A glycine, leaving a gap among the larger side chains of a helix, marks this site on a response regulator receiver domain-containing protein from Filimonas. The binder is an 85-residue minibinder. All structures and binding changes described here are computed, and none is confirmed by measurement.

Target: MNTATLTFLVDDDAAYLYGIRKLIEYHHLCDKVVPFENGQQAMDYIRTHMDDASMLPDYILLDLEMPVMDGWQFMEEFMLIEPLMARKVTVYIVSSSIDERDKQKAKSISAITDYLVKPMNTQSLREVFQFVEEG

Starting binder: DKEKKKAITIIEFIKEFAEFALEITDEEMKDFFKEIVKELLKFLVKRVGDKKFEEALEKLEKDDSDETFKEFLEILFDAYEELKQ

A model of the two together, with the target as the first chain:
Amino acid sequence: MNTATLTFLVDDDAAYLYGIRKLIEYHHLCDKVVPFENGQQAMDYIRTHMDDASMLPDYILLDLEMPVMDGWQFMEEFMLIEPLMARKVTVYIVSSSIDERDKQKAKSISAITDYLVKPMNTQSLREVFQFVEEG
Amino acid sequence: DKEKKKAITIIEFIKEFAEFALEITDEEMKDFFKEIVKELLKFLVKRVGDKKFEEALEKLEKDDSDETFKEFLEILFDAYEELKQ
């Protein structure tokens, strides 16, 4: 069974966090999901544990519009610490924005794997976790 | 706008979980998905404040039979098409 071990959801939308966690749970797409309500909470956690690969995520699904620290501010901090982290972390932007400027900005940042537009569904999540469809 | 996009996100989740609830035969899992739908509908009611969603939630809390869920999905789909405009 192809599962990722740990995913961080960084998003201030409680409904989105609830729905995504339930989809991941039902389809067994990863072993553990940890939600963060803004970029600062996620960044604080990562900085605290950056020397411990078992505490760092395989995937981060990162929203853009959040209070305290938005997704772009998170990426600025993330890129500074990424070379020092104990493991590779795959970052996806997941946003309701269809603004081409946001998509192009994400493409210009090598640490961002892809830009995915909400709403996310089962197929979108399987593509994030790089699973072959089970038919 | 931003609030419309957030509502669309909730509606897509509701659609997917409601379809799971209607397709699955295990009663415990069916109940699990139906509860997920009701929780997501609470988020939608809070965000949008539309009377149709409020009435749908009240109805589903009283009777969550498959037939009631199917009626709810029709209401949801109509609202979804309106929001995408």

Every swap is in the binder, and target residues are marked as such. Each candidate is built on and compared with the reference, the best design so far.

F13M+F17L+F43Y changes three phenylalanines: F13 and F17 on helix 1, which together cover target Y16, G19, I20, K22 and L23, and F43 on helix 2, over target A14, A15 and Y18. At first pass, predicted binding suffers badly. No reliable pose emerges, so the loss cannot be traced to any one swap.

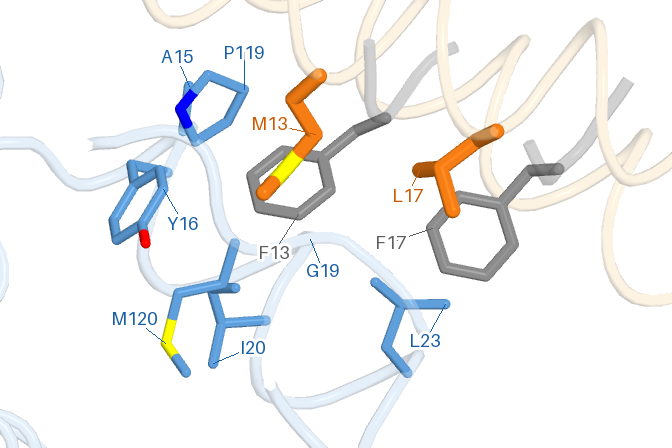
F13M and F17L near target Y16, G19, I20 and L23, with old side chains gray, new ones orange and target residues blue. The close-ups each come from a single predicted structure, whose polar contacts are dashed; some don't hold up in repeat predictions, and the text doesn't count them.

K5R+I8M alters helix 1, where K5 grazes target S96 and I8 has no lasting contact. The pair is predicted to improve binding and enters the reference. R5 lies against target S96 and I98, while M8 brushes target P119. Both side chains reach farther, which may help them meet these loops.

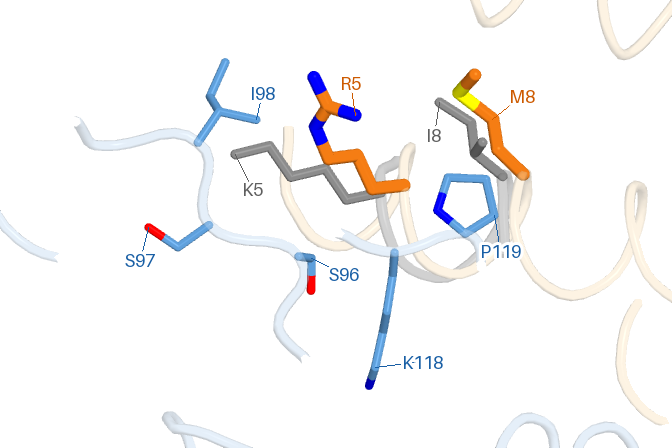
K5R and I8M near target S96, I98 and P119.

T9Y+L40F replaces T9, beside target P119, and L40, against target Y18. The result is predicted to be a much worse binder. The complex cannot be modelled with confidence; either new ring may be too large for its space.

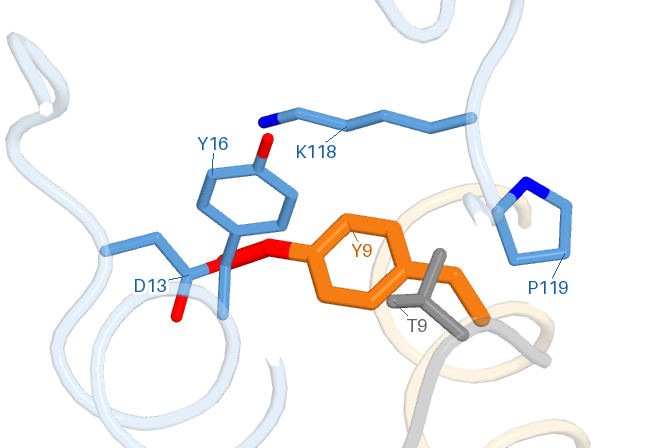
T9Y near target Y16, K118 and P119.

F33Y+I36V edits helix 2, where F33 meets target Y26 and I36 meets target K22. It produces much tighter predicted binding and is carried forward. In a shifted pose, Y33 rests on target L23 and hydrogen-bonds to target H27 and T122, while V36 skims target Y18 and K22. Binder R5 and K6 gain salt bridges to target E65 and D12, respectively, as K2 loses its own. The new hydroxyl plausibly anchors this arrangement, though the smaller valine may contribute.

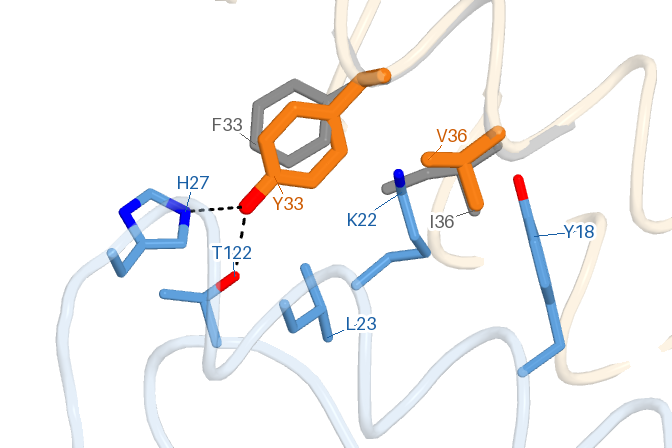
F33Y and I36V near target K22, L23, H27 and T122, with the old binder laid onto the new pose.

I10F+E16I changes I10, against target A15, and E16, which touches target P119 and hydrogen-bonds to target N121. Grafting these onto the reference greatly loosens its predicted grip. Both keep their neighbours, but the hydrogen bond disappears, as does the R5 salt bridge. Lost polar pairing or crowding by F10 could be responsible.

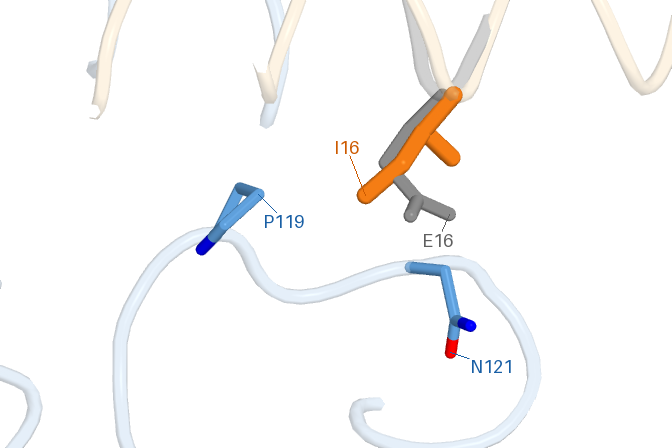
E16I beside target P119 and N121.

R5D+F13L replaces R5, paired with target E65, and F13, lying across target Y16, G19, I20 and P119. On a quick look, it seems to hurt predicted binding severely. D5 finds no stable partner, L13 retains only target Y16 and P119, and binder Y33 loses target L23 and T122. An acid probably suits the acidic surroundings poorly, and leucine may not fill the hollow over the glycine.

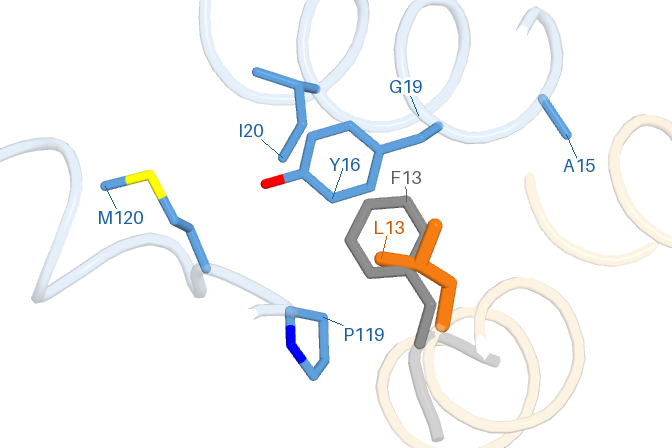
F13L near target Y16, G19, I20 and P119.

E12P+F32R alters E12, against target P119, and F32, against target K22 and Y26. This is expected to impair binding. The pose moves: P12 keeps its contact, R32 holds only target Y26, and binder Y33 again loses target L23 and T122. Proline may distort helix 1, or arginine may be unwelcome near the target lysine.

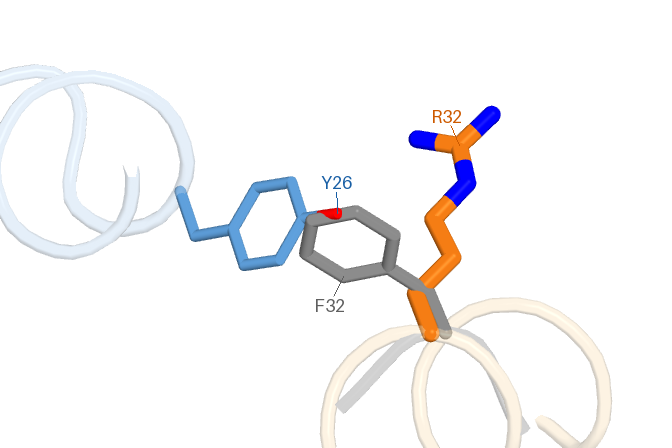
F32R beside target Y26, with the old binder laid onto the new pose.

I10L+F17L puts leucines in place of I10, on target A15, and F17, on target G19 and L23. The candidate is modelled as a better binder and becomes the reference. L10 keeps target A15 and L17 keeps only target L23, while binder F13 extends to target L23 and K6 to target D13. A smaller residue at 17 may let F13 settle. F17L is therefore unlikely to explain the first candidate's loss by itself.

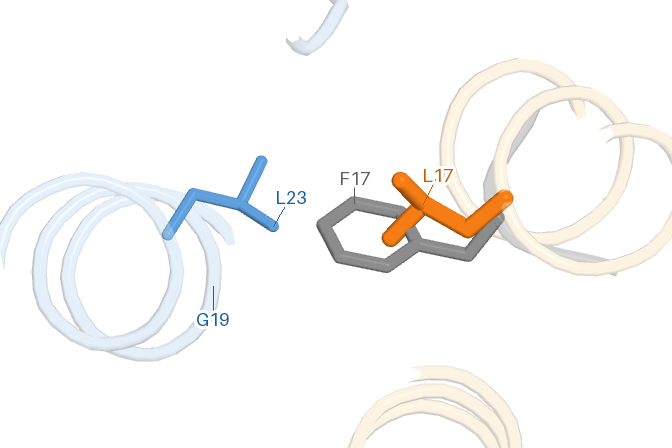
F17L near target G19 and L23.

T9K+F13G+F43Q changes T9, now against target K118, along with F13 in the hollow and F43 over target A14, A15 and Y18. It yields far weaker predicted binding. No trustworthy pose is found. Removing both rings presumably strips much of the nonpolar surface, and K9 would face a like charge.

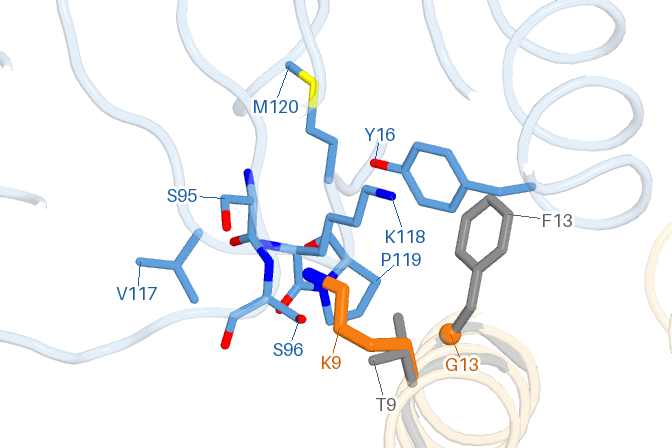
F13G and T9K near target Y16, K118 and P119, with the variant laid onto the earlier design's pose.

E16K+F43M replaces E16, by now only brushing target P119 and N121, and the F43 ring over target A14, A15 and Y18. Adding these leaves the predicted grip about the same, and the reference stands. K16 grazes target P119, and M43 keeps target A15 and Y18. Position 43 apparently needs no ring, and the charge at 16 seems to matter little.

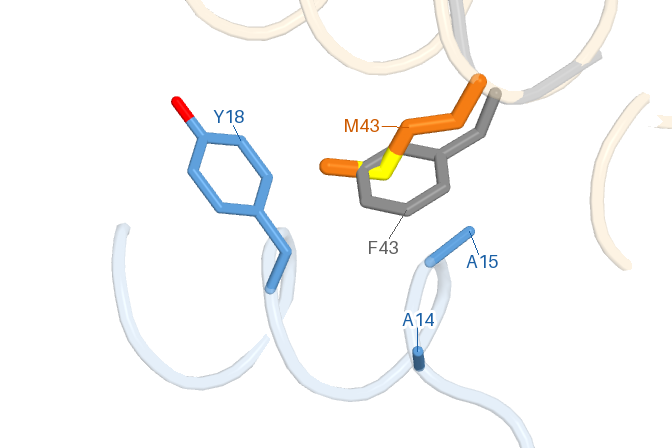
F43M near target A14, A15 and Y18.

E16F+Y33F changes the lightly engaged E16 and removes the hydroxyl through which Y33 bonds to target H27 and T122. On first inspection, predicted binding suffers. F16 reaches target L23 and N121, while F33 lies on target L23 and Y26 without its hydrogen bonds, and binder F32 loses those same partners. This supports a role for the hydroxyl, although the bulk of F16 may share the blame.

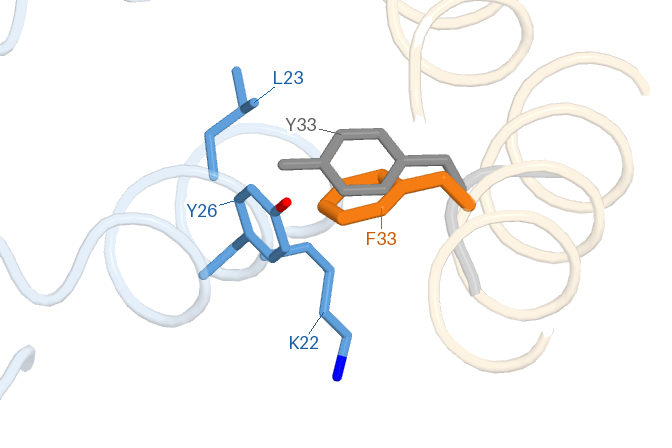
Y33F near target K22, L23 and Y26, with the old binder laid onto the new pose.

K2H+T9V+E16M alters K2, now salt-bridged to target D12, T9, against target K118, and E16, at the edge of target P119 and N121. The set is predicted to strengthen binding and is adopted. H2 hydrogen-bonds to target D12 and E65, V9 keeps target K118, and M16 sits more fully on target P119 and N121. Binder M29 also gains target H27. Bridging the acids and covering the loop with nonpolar side chains may both help.

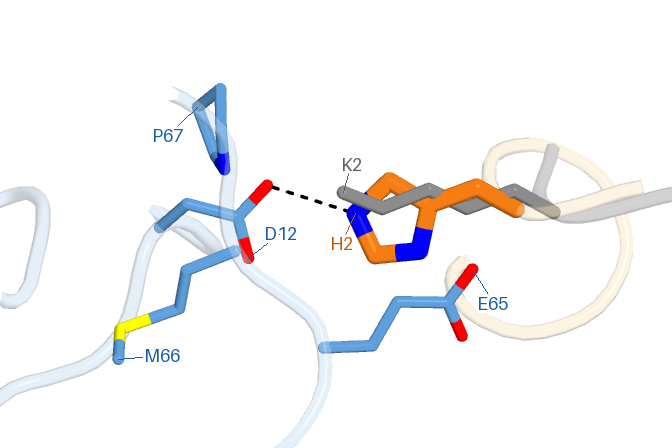
K2H near target D12 and E65.

F13M+Y33L+E39W replaces F13 in the hollow, Y33 with its bonds to target H27 and T122, and E39 beside target Y18. The computed outcome is a far worse binder. M13 loses target L23, and L33 touches only target Y26. W39 stays on target Y18, but binder F43 loses it. Giving up both the ring at 13 and the hydroxyl at 33 is a likely cause.

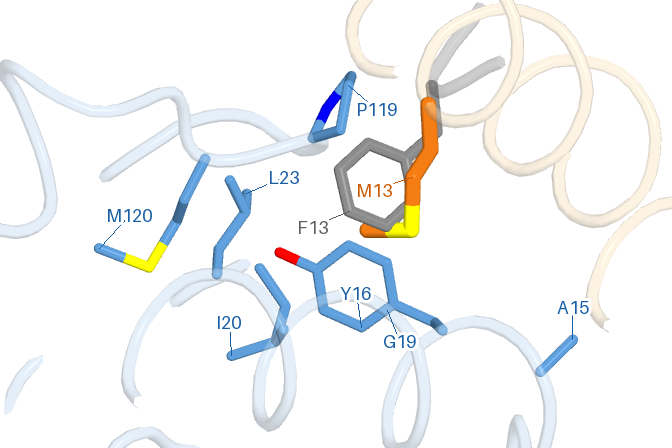
F13M near target Y16, G19, I20, L23 and P119.

F32Y+L40I edits F32, on target K22, L23 and Y26, and L40, on target A15 and Y18. It produces essentially unaltered predicted binding and is not kept. Y32 hydrogen-bonds to the backbone of target K22 but leaves target L23, and I40 trades target A15 for G19. Binder M29 loses target H27. The gains and losses may cancel.

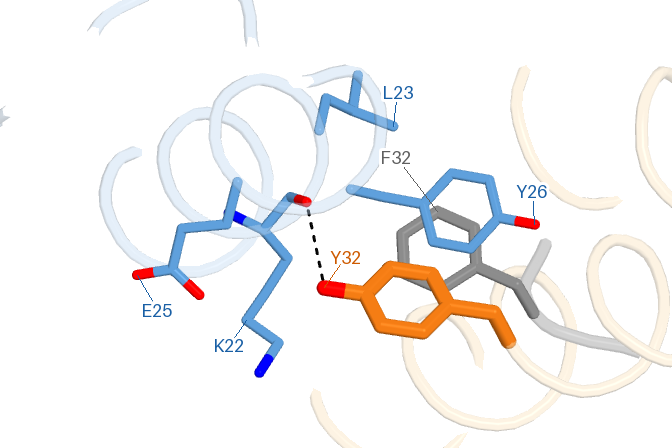
F32Y near target K22, L23, E25 and Y26.

K6M+F32Y pairs the same swap of the F32 ring with one at K6, which salt-bridges to target D12 and touches target D13. Grafting them on leaves the predicted grip much as it was, so the reference stays. Y32 repeats its backbone bond, and M6 retains only target D13. The salt bridge seems dispensable, perhaps because binder H2 also engages that acid.

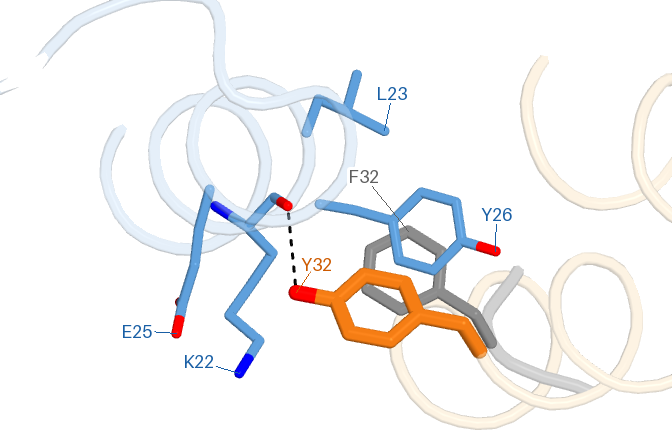
F32Y, from the candidate with K6M, near target K22 and Y26.

F32Y+E39N again changes F32, together with E39 against target Y18. At first pass it seems neutral for predicted binding and is set aside. N39 adds a hydrogen bond to target Y18, and Y32 behaves as before. Such bonds may gain little if they merely replace bonds to water.

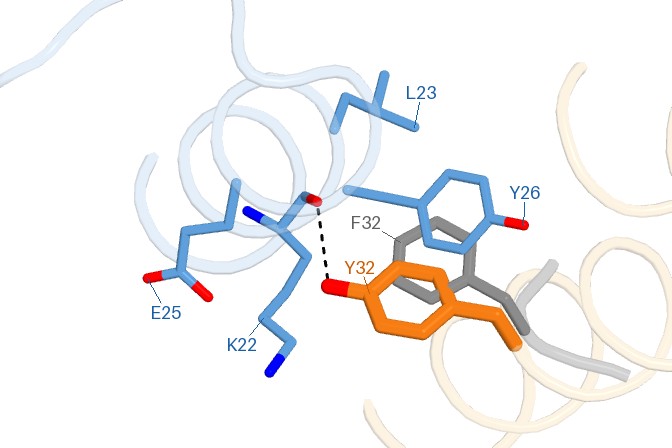
F32Y, from the candidate with E39N, near target K22 and Y26.

F32Y+F43L+R47M changes F32, F43 over target A14, A15 and Y18, and R47, salt-bridged to target D13. It is expected to make little difference to binding, and the reference remains. Y32 keeps its backbone bond, L43 holds target A15 and Y18, and M47 just reaches target A15. An aliphatic side chain again appears sufficient at 43, and this salt bridge also seems optional.

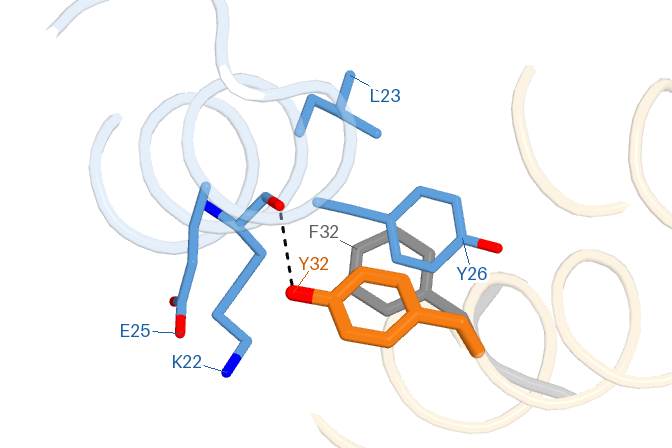
F32Y, from the candidate with F43L and R47M, near target K22 and Y26.

R5Y+E12P replaces R5, paired with target E65, and E12, against target P119. This is predicted to be a worse binder. Y5 hydrogen-bonds to target S96 instead, P12 keeps its contact, and binder H2 loses its hydrogen bond to target E65. Weaker engagement of that acid or proline strain in the helix could account for the decline.

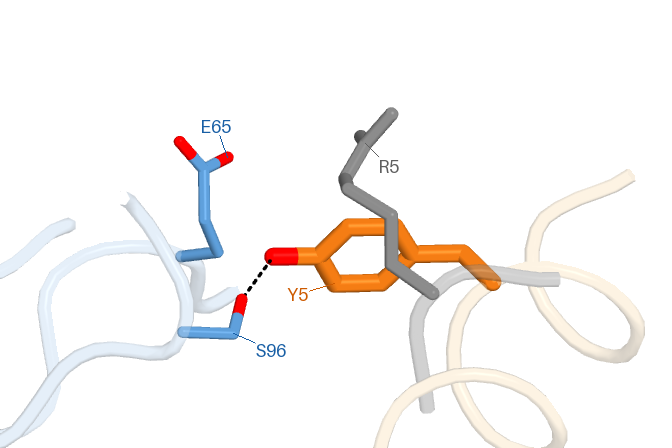
R5Y near target E65 and S96.

The best design overall carries K2H+K5R+I8M+T9V+I10L+E16M+F17L+F33Y+I36V. It is predicted to bind far better than the start, with a confidently modelled interface.

Final binder: DHEKRKAMVLIEFIKMLAEFALEITDEEMKDFYKEVVKELLKFLVKRVGDKKFEEALEKLEKDDSDETFKEFLEILFDAYEELKQ

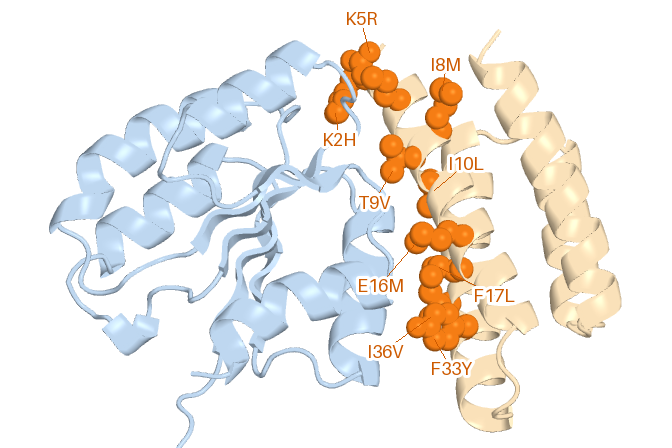
The final complex, with the target pale blue, the binder pale orange and side chains that differ from the start as orange spheres.

The predictions favor phenylalanine at binder position 13, filling the hollow over target G19, and tyrosine at 33, hydrogen-bonding to target H27 and T122. Around these they favor moderately sized nonpolar side chains at 9, 10, 16, 17, 36 and 40, and an aromatic ring at 32. Position 43 accepts phenylalanine, methionine or leucine over target A15 and Y18. At the acidic edge, histidine at 2 and arginine at 5 suit target D12 and E65, whereas the salt bridges from 6 and 47 appear expendable and extra hydrogen bonds from 32 and 39 bring no evident gain.

The predictions argue against replacing F13, Y33 or R5, placing proline at 12, and adding rings at 9, 10, 16 or 40. Because swaps always come in groups, these preferences are inferred from combinations, and the three replaced residues have the most repeated support.